A binder for this site has to cover a greasy patch of helices, rich in methionine, leucine and alanine, while also accommodating the arginines and glutamates around its rim. The target is a DUF1311 domain-containing protein from Massilia atriviolacea, and the binder is a helical minibinder of 86 residues. None of these binders has been made or tested; all structures and binding effects are predictions.

Target sequence: MNVPAMKYLLLSIALFAGAAARAEPPMSESMIRAVATKMGTTPAEVRRRIGADRCERVVDEMIGCSTVYLRANEIRMEEQLARAQQRLPDAKEREKLDRAQQAWIAFRDASCAYQERAHAGRTAYPLMETACQSLMTEERTRTLRGYADCRSQGC

Starting binder: SSKEKVEKIQKEKKKLEKEVVKEAEKAIKNKDKKGLKEVEKYAEKKEDELDEEIAKIFYKVIKQMPKLFKNGKATNMDELLEVVKS

The predicted pose of the binder on its target:
Amino acid sequence: MNVPAMKYLLLSIALFAGAAARAEPPMSESMIRAVATKMGTTPAEVRRRIGADRCERVVDEMIGCSTVYLRANEIRMEEQLARAQQRLPDAKEREKLDRAQQAWIAFRDASCAYQERAHAGRTAYPLMETACQSLMTEERTRTLRGYADCRSQGC
Amino acid sequence: SSKEKVEKIQKEKKKLEKEVVKEAEKAIKNKDKKGLKEVEKYAEKKEDELDEEIAKIFYKVIKQMPKLFKNGKATNMDELLEVVKS
Repeated sequence: MNVPAMKYLLLSIALFAGAAARAEPPMSESMIRAVATKMGTTPAEVRRRIGADRCERVVDEMIGCSTVYLRANEIRMEEQLARAQQRLPDAKEREKLDRAQQAWIAFRDASCAYQERAHAGRTAYPLMETACQSLMTEERTRTLRGYADCRSQGC
Repeated sequence: SSKEKVEKIQKEKKKLEKEVVKEAEKAIKNKDKKGLKEVEKYAEKKEDELDEEIAKIFYKVIKQMPKLFKNGKATNMDELLEVVKS
């Protein structure tokens, strides 16, 4: 039986203790610019992060690429939010939707941090947390599109 | 499927932990300082390799998610992991 201190030492060490022909660019130039603005960086840096082969080389590059893709999903979600807002002529109703959206963002972030908590500190954790956030953002986009497309009473 | 691959990798991580503990205990019992260092290096390398495989799977899920949702191919994480190629 190993001593507890030696076992934790081994575990902590282990815890630390890994395009030639493009039919389709990974992202439109207008989306690249929007993502750069949202991230407070340049279009060139966004293009660099999502360059082919670099996104699958090492985990830090996968994280950077995944962040860009999440921001693109958030922009698509924000487009549906804006469409839903345009349907609402009453500023008070628009304010209610804005408050719902802000609460939802806080819920998404907290929910994904809780859901993936067992993996905190492990190499794959940022990708798993980002995947959770991306999935919830896709679901919210669908809900907001429903609001934006609704033409019946009670929308 | 990527779901089966993630499950297999998680099993392999548990097996690796057991193997590493056994080899470390042997090195400690024999006062083999060099052997203990080699066990630690092996464990770090293998754990990093396994975690990188999992990270790559989730990166591919993130990248493909908008298209898979648009095409109705997936609606939740389990379905995404079943259809995403690793």

The binder lays its second helix across the site, with some support from its third. Each trial adds mutations to the template, meaning the best design so far, which at first is the starting binder.

The first trial combines F58M with V83A. Binder Phe58, on the second helix, rests against target Leu127, Met128 and Ala131, while binder Val83, on the third, has no lasting target contact. Is F58M/V83A a predicted upgrade over the template for binding? No, it's a large downgrade. Met58 keeps only target Met128, binder Ile54 loses target Ala124, and binder Ala55 and Ile62 both lose target Leu127. A flexible chain probably fills this space less well than a broad ring, though V83A may contribute.

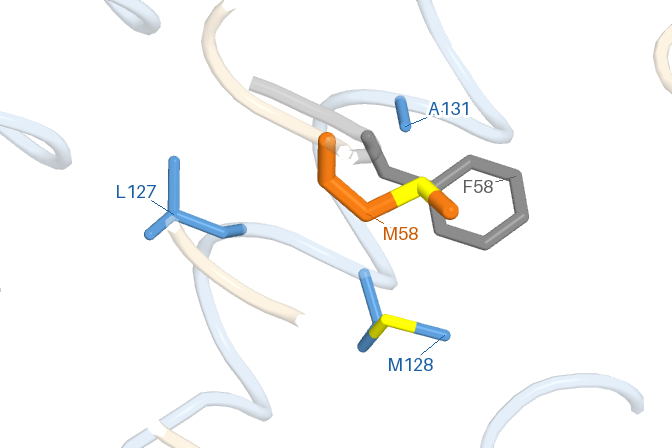
F58M beside target Leu127, Met128 and Ala131, with the old side chain in gray, the new one in orange and target residues in blue. Each close-up shows one of several predicted models, with close polar atoms joined by dashes; some don't hold up in repeat predictions, and the text doesn't count them.

Binder Phe69, late in the second helix, touches target Leu135, Glu138 and Arg142, and Phe58 has the same partners as before. Is the interaction likely to be reinforced by F58L/F69N? No, likely badly undermined. The variant has no reliable bound arrangement. Removing two rings, one for a small polar amide, plausibly gives up too much hydrophobic surface.

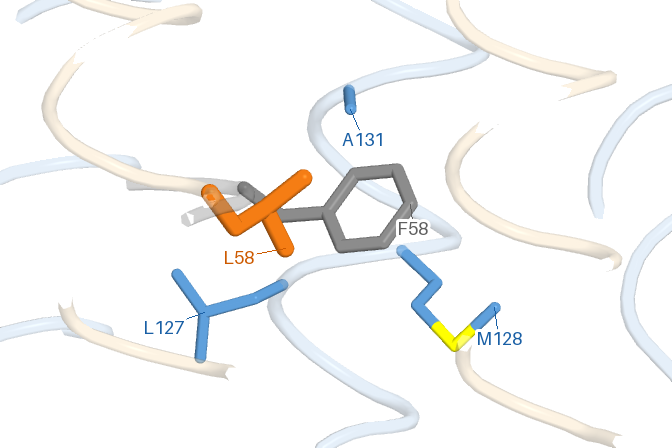
F58L overlaid on the earlier pose, with target Leu127, Met128 and Ala131.

Binder Ala55 sits on the second helix against target Val59, Ala124 and Leu127, whereas Ala24, on the first, makes no regular target contact. Does A24L/A55L make this a weaker binder in the prediction? Yes, much weaker. The complex cannot be modelled with confidence. Leucine may be too large for the space at 55, although Leu24 could also disturb the binder's own fold.

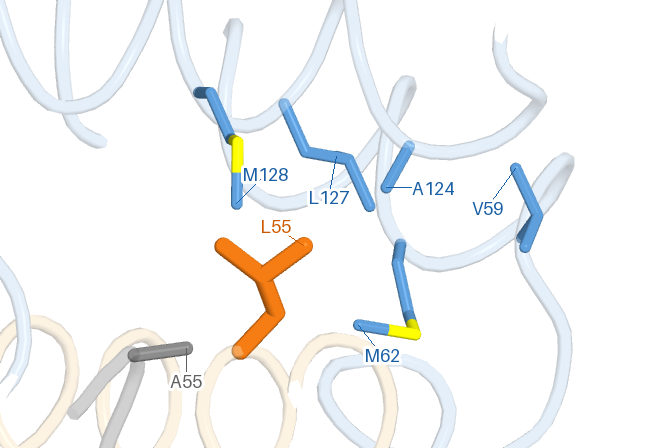
A55L among target Val59, Met62, Ala124, Leu127 and Met128.

Binder Pro66, on the second helix, grazes target Asn73, Arg76 and Glu138, and Ile28, on the first, has no stable target partner. Is the predicted effect of I28Y/P66H on affinity positive, negative, or null? Strongly negative. No dependable pose emerges, and such sparse contacts do not explain why. Proline restricts the backbone, so replacing it might alter the helix's shape.

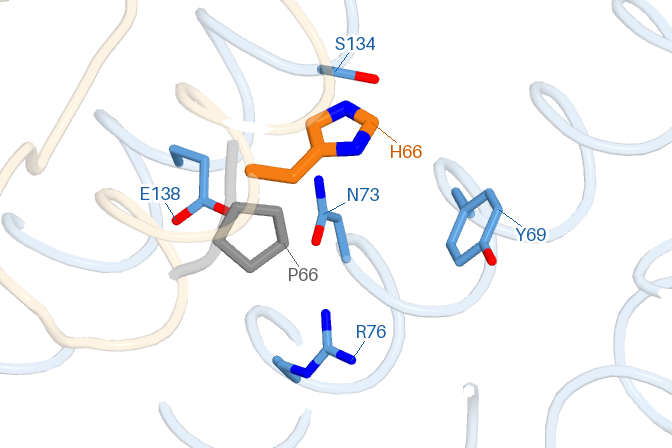
P66H overlaid on the earlier pose, near target Asn73, Arg76 and Glu138.

Binder Leu80, on the third helix, only brushes target Leu135, and Ala24 has no regular target contact. Is A24H/L80D expected to be an upgrade for binding? No, it's a steep downgrade. The binder's placement becomes uncertain. Little direct contact is at stake, so the cause may be internal: aspartate is a poor substitute wherever leucine helps hold helices together.

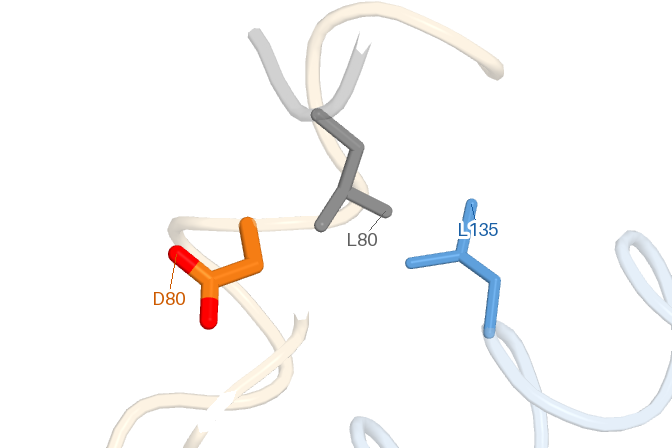
L80D overlaid on the earlier pose, beside target Leu135.

Binder Ile54, on the second helix, touches target Ala124, while Phe69 meets target Leu135, Glu138 and Arg142. Is the interaction likely to be reinforced by I54L/F69M? Yes, likely greatly reinforced, and this variant becomes the template. Leu54 keeps target Ala124 and adds Met128. Met69 keeps target Leu135 and Glu138 but leaves Arg142, and binder Ile62 gains target Tyr69. Leucine branches farther from the backbone than isoleucine and favors helices, while methionine offers adaptable nonpolar packing. Either could account for the gain.

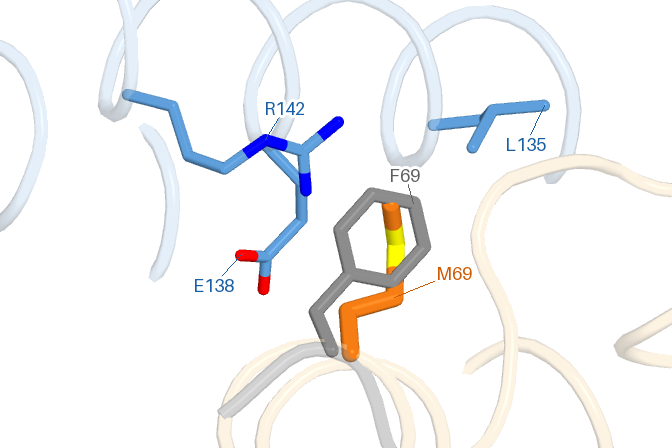
F69M beside target Leu135, Glu138 and Arg142.

On the new template's second helix, Asp51 lies against target Arg122 and Thr123, forming a salt bridge with the arginine, and Lys56 leans on target Met62. Does D51Q/K56Y make this a weaker binder in the model? Yes, far weaker. No convincing complex forms in the prediction. Neutral glutamine cannot make the salt bridge, and tyrosine may crowd target Met62.

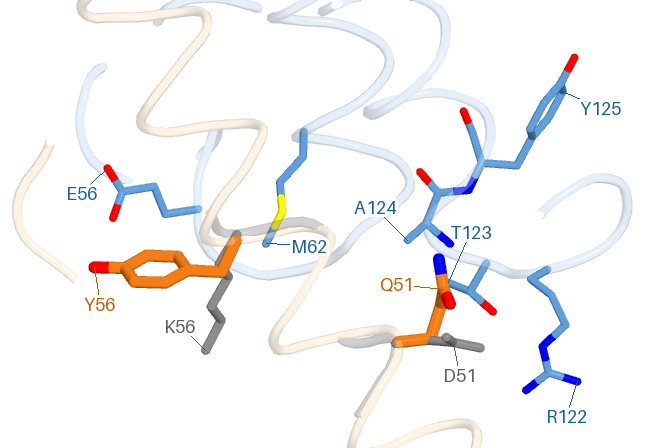
D51Q/K56Y overlaid on the earlier pose, with target Glu56, Met62, Arg122 and Thr123.

Binder Lys67 lightly touches target Arg22 and Glu24, and its neighbor Pro66 skims target Asn73, Arg76 and Glu138. Is the computed effect of P66F/K67R on affinity positive, negative, or null? Negative, by a wide margin. The binding geometry is unresolved. Arginine preserves the charge, which casts more suspicion on exchanging proline for a bulky ring, but the contacts do not settle it.

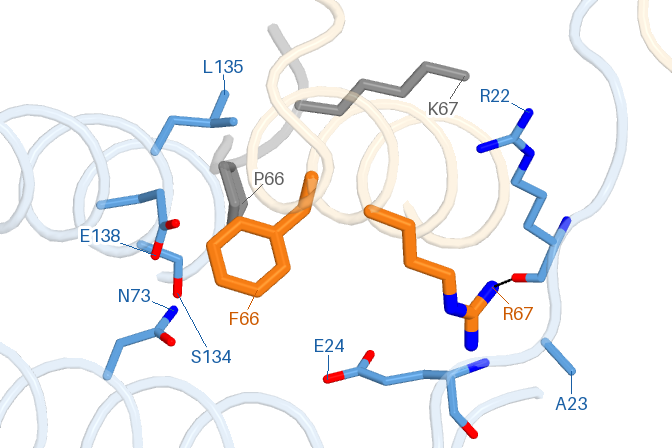
P66F/K67R near target Arg22, Glu24, Asn73 and Glu138.

Binder Met77, on the third helix, covers target Ala131 and Leu135, and Ala55 nestles among target Val59, Ala124 and Leu127. Is A55F/M77S a predicted upgrade over the template? No, it's a major downgrade. The model finds no trustworthy fit. Phenylalanine probably overfills one nonpolar spot while serine leaves another uncovered.

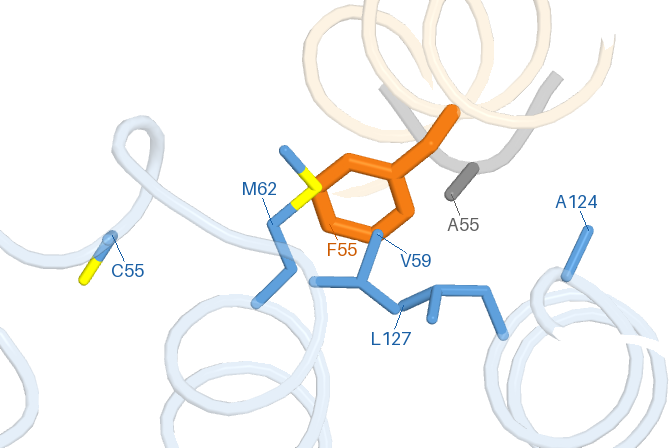
A55F overlaid on the earlier pose, among target Val59, Met62, Ala124 and Leu127.

Three residues on the binder's second helix change together in D48K/A55E/Y59D. Asp48 grazes target Arg122 and Thr123, Ala55 faces target Val59, Ala124 and Leu127, and Tyr59 spans target Cys55, Glu56, Met62, Cys65 and Tyr69. Is the interaction likely to be reinforced? No, likely severely undermined. No well-defined pose remains. Two carboxylates would have to shed water against largely nonpolar surface, and Lys48 may repel target Arg122.

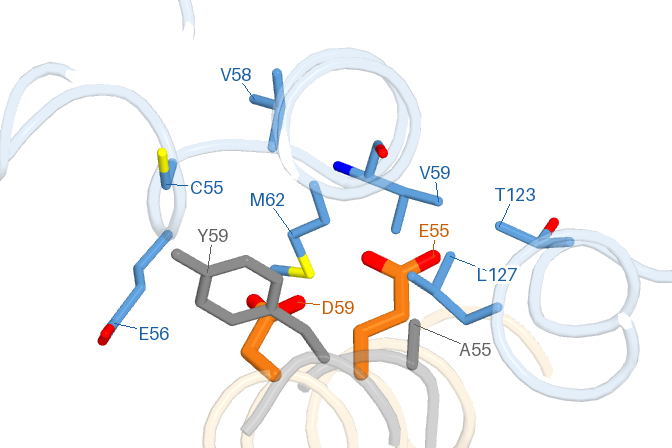
A55E and Y59D overlaid on the earlier pose, with target Glu56, Val59, Met62 and Leu127.

Binder Leu54 contacts target Ala124 and Met128, while Glu12, on the first helix, has no persistent target partner. Does E12K/L54I make this a weaker binder, as computed? Yes, considerably weaker. The docking is no longer reliable. The result fits a preference for leucine at 54, but the starting design does dock with isoleucine there, so the charge reversal at 12 may matter too.

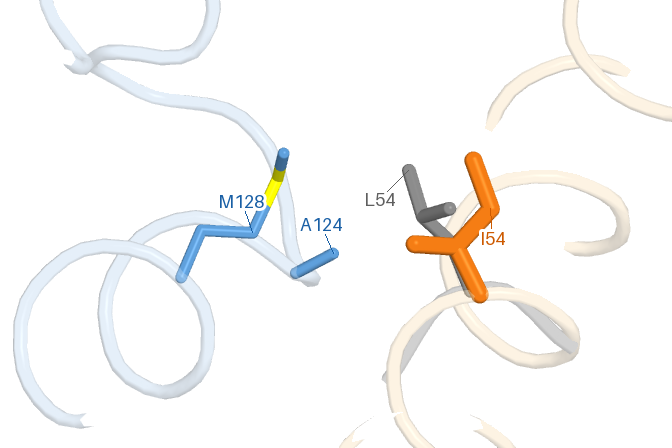
L54I overlaid on the earlier pose, beside target Ala124 and Met128.

Binder Ile62, on the second helix, sits among target Ser66, Tyr69, Leu127, Thr130 and Ala131. Ala55 abuts target Val59, Ala124 and Leu127, and Leu80 just reaches target Leu135. Is the predicted effect of A55F/I62L/L80N on affinity positive, negative, or null? Sharply negative. The complex is poorly defined. Crowding at 55 could be enough, so this says little about leucine at 62 or asparagine at 80.

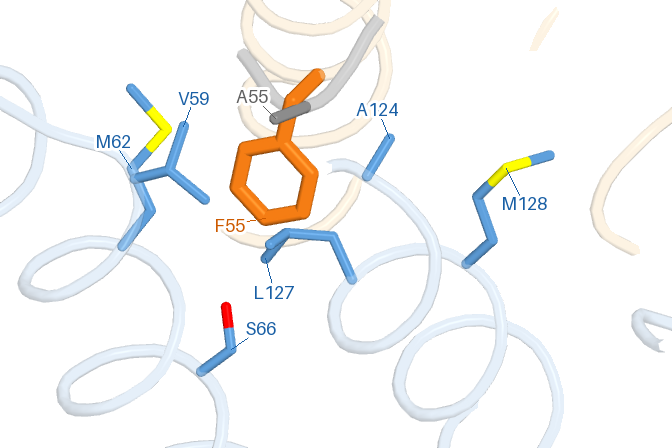
A55F overlaid on the earlier pose, with target Val59, Met62, Ser66 and Leu127.

In the template, binder Phe58 lies on target Leu127 and Met128, Met77 on target Ala131 and Leu135, and Ala55 on target Val59, Ala124 and Leu127. Is A55F/F58L/M77F an upgrade for modelled binding? No, it's a large downgrade. The binder has no assured position on the target. All three replacements are hydrophobic, which suggests that shape matters as well as greasiness.

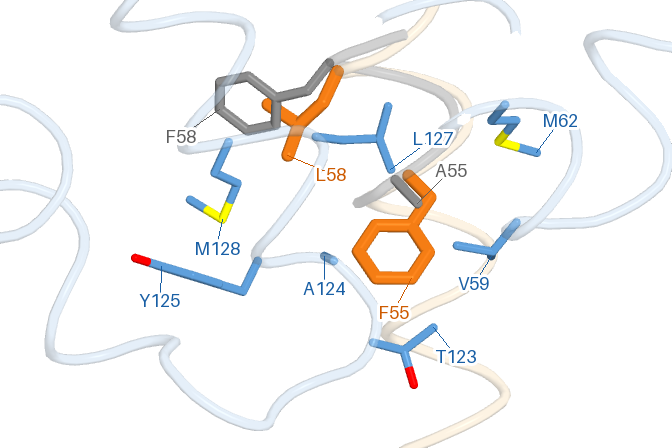
A55F and F58L overlaid on the earlier pose, with target Val59, Ala124, Leu127 and Met128.

Binder Lys13, on the first helix, lies near the like charge of target Arg122, which pairs with binder Asp51. Gln64, on the second helix, has no consistent target contact. Is the interaction likely to be reinforced by K13H/D51R/Q64E? No, likely greatly undermined. The prediction yields no credible pose. Any relief from removing Lys13 is probably outweighed by turning the salt bridge into a repulsion between arginines.

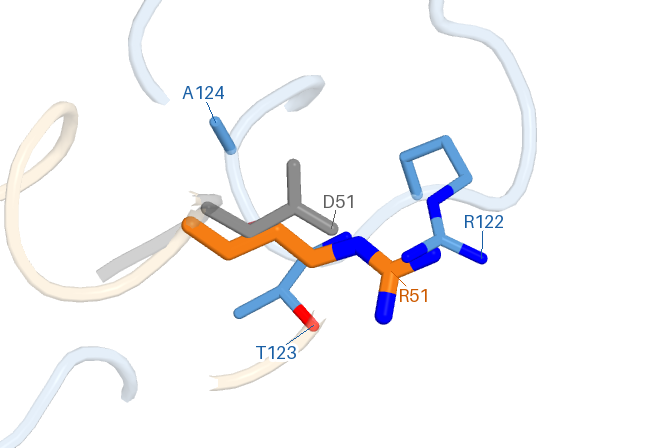
D51R overlaid on the earlier pose, beside target Arg122, Thr123 and Ala124.

Binder Met65, on the second helix, rests along target Ser134, Leu135 and Glu138, and Phe58 covers target Leu127 and Met128. Does F58R/M65P make this a weaker binder in the prediction? Yes, much weaker. The interface cannot be placed with any certainty. Arginine brings charge onto a hydrophobic patch, and a second proline beside Pro66 may distort the helix.

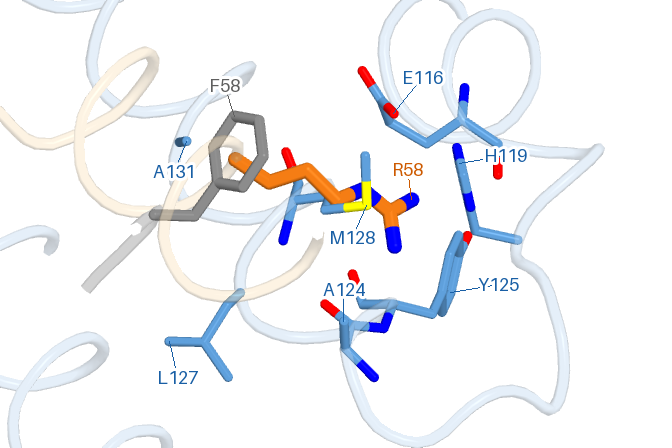
F58R overlaid on the earlier pose, near target Ala124, Leu127, Met128 and Ala131.

Binder Asp51 pairs with target Arg122, Tyr59 touches target Cys55, Glu56, Met62, Cys65 and Tyr69, and Pro66 skims target Asn73, Arg76 and Glu138. Is the expected effect of D51R/Y59W/P66N on affinity positive, negative, or null? Strongly negative. The bound structure is left in doubt. Tryptophan might be too large, but the charge reversal and the loss of proline prevent a separate verdict on it.

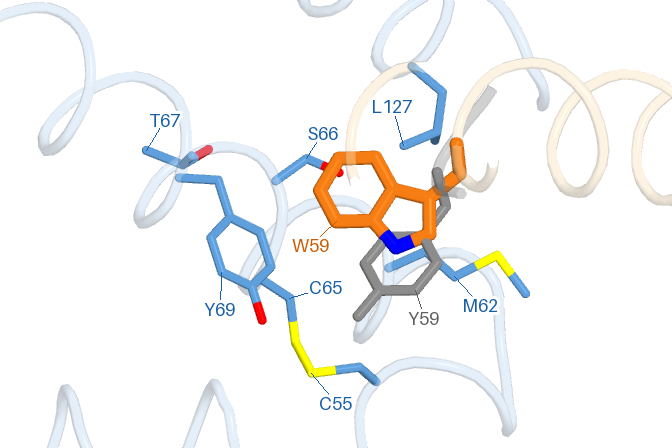
Y59W overlaid on the earlier pose, among target Cys55, Met62, Cys65 and Tyr69.

Binder Tyr59, with its ring against target Met62 and the two cysteines, and Pro66, with its glancing contacts, change again in Y59K/P66H. Is this a predicted upgrade over the template? No, it's a steep downgrade. No secure pose is found. Lysine could in principle pair with target Glu56, but it probably cannot replace the ring's packing, and His66 may add to the cost.

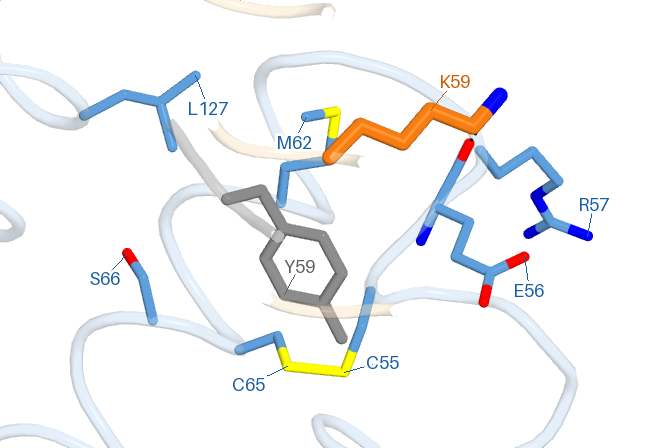
Y59K near target Cys55, Glu56, Met62 and Cys65.

Binder Asp51 forms its salt bridge with target Arg122, Tyr59 spans target Cys55, Glu56, Met62, Cys65 and Tyr69, and Lys67 brushes target Arg22 and Glu24. Is the interaction likely to be reinforced by D51E/Y59F/K67Y? Yes, likely reinforced, and these mutations are kept. Glu51 gives up the salt bridge but still lies against target Arg122 and Thr123, and it hydrogen-bonds to target His119 and the backbone of Ala124. Phe59 trades target Tyr69 for Leu127, and Tyr67 settles on target Ala23 and Glu24. Elsewhere, binder Asp48 hydrogen-bonds to target Thr123, Phe58 regains target Ala131, and Lys63 forms a salt bridge with target Glu24, while Ile62 loses target Tyr69. The longer acid, the less polar ring and the added packing at 67 may each help, but their shares cannot be separated.

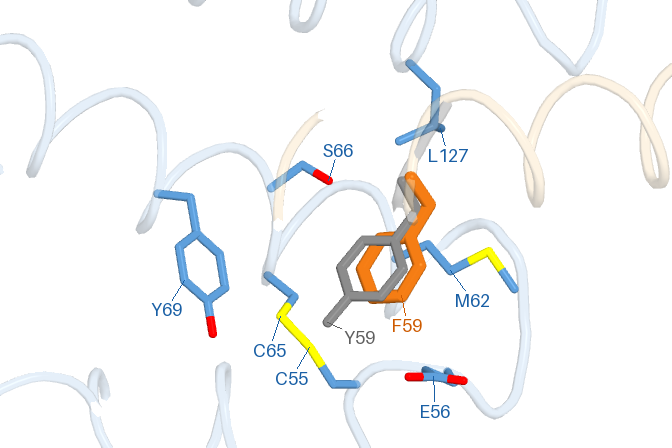
Y59F among target Cys55, Glu56, Met62, Cys65, Tyr69 and Leu127.

The best design overall therefore carries D51E/I54L/Y59F/K67Y/F69M. Its interface is modelled with confidence, and it is predicted to bind far better than the starting binder.

Final binder: SSKEKVEKIQKEKKKLEKEVVKEAEKAIKNKDKKGLKEVEKYAEKKEDELEEELAKIFFKVIKQMPYLMKNGKATNMDELLEVVKS

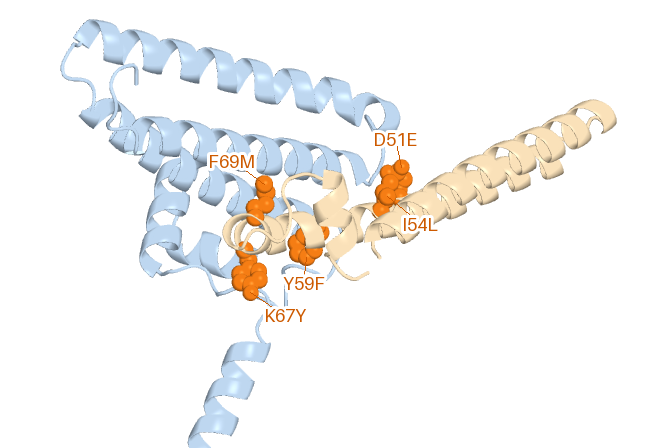
The whole final complex, with the target in pale blue, the binder in pale orange and side chains that differ from the start as orange spheres.

For this target, the predictions favor a closely fitted hydrophobic stripe along the binder's second helix, though no mutation is tried alone. A small alanine at 55 suits target Val59, Ala124 and Leu127. Phenylalanines at 58 and 59 share target Leu127, the first also covering Met128 and Ala131, the second Met62 and the cysteines. Binder Leu54 and Ile62 flank them, and binder methionines at 65, 69 and 77 gather around target Leu135.

At the edges, the predictions favor complementary polar groups. Binder acids at 47, 48 and 51 face the loop bearing target Arg122, with glutamate at 51 reaching target His119. Binder Lys63 pairs with target Glu24 and Glu56, and Tyr67 rests on target Ala23 and Glu24. They disfavor designs with bulk at 55, no ring at 58 or 59, charge in the hydrophobic stripe, or a neutral or positive residue at 51. Binder Pro66 and Leu80 also seem best left in place, despite how little of the target they touch.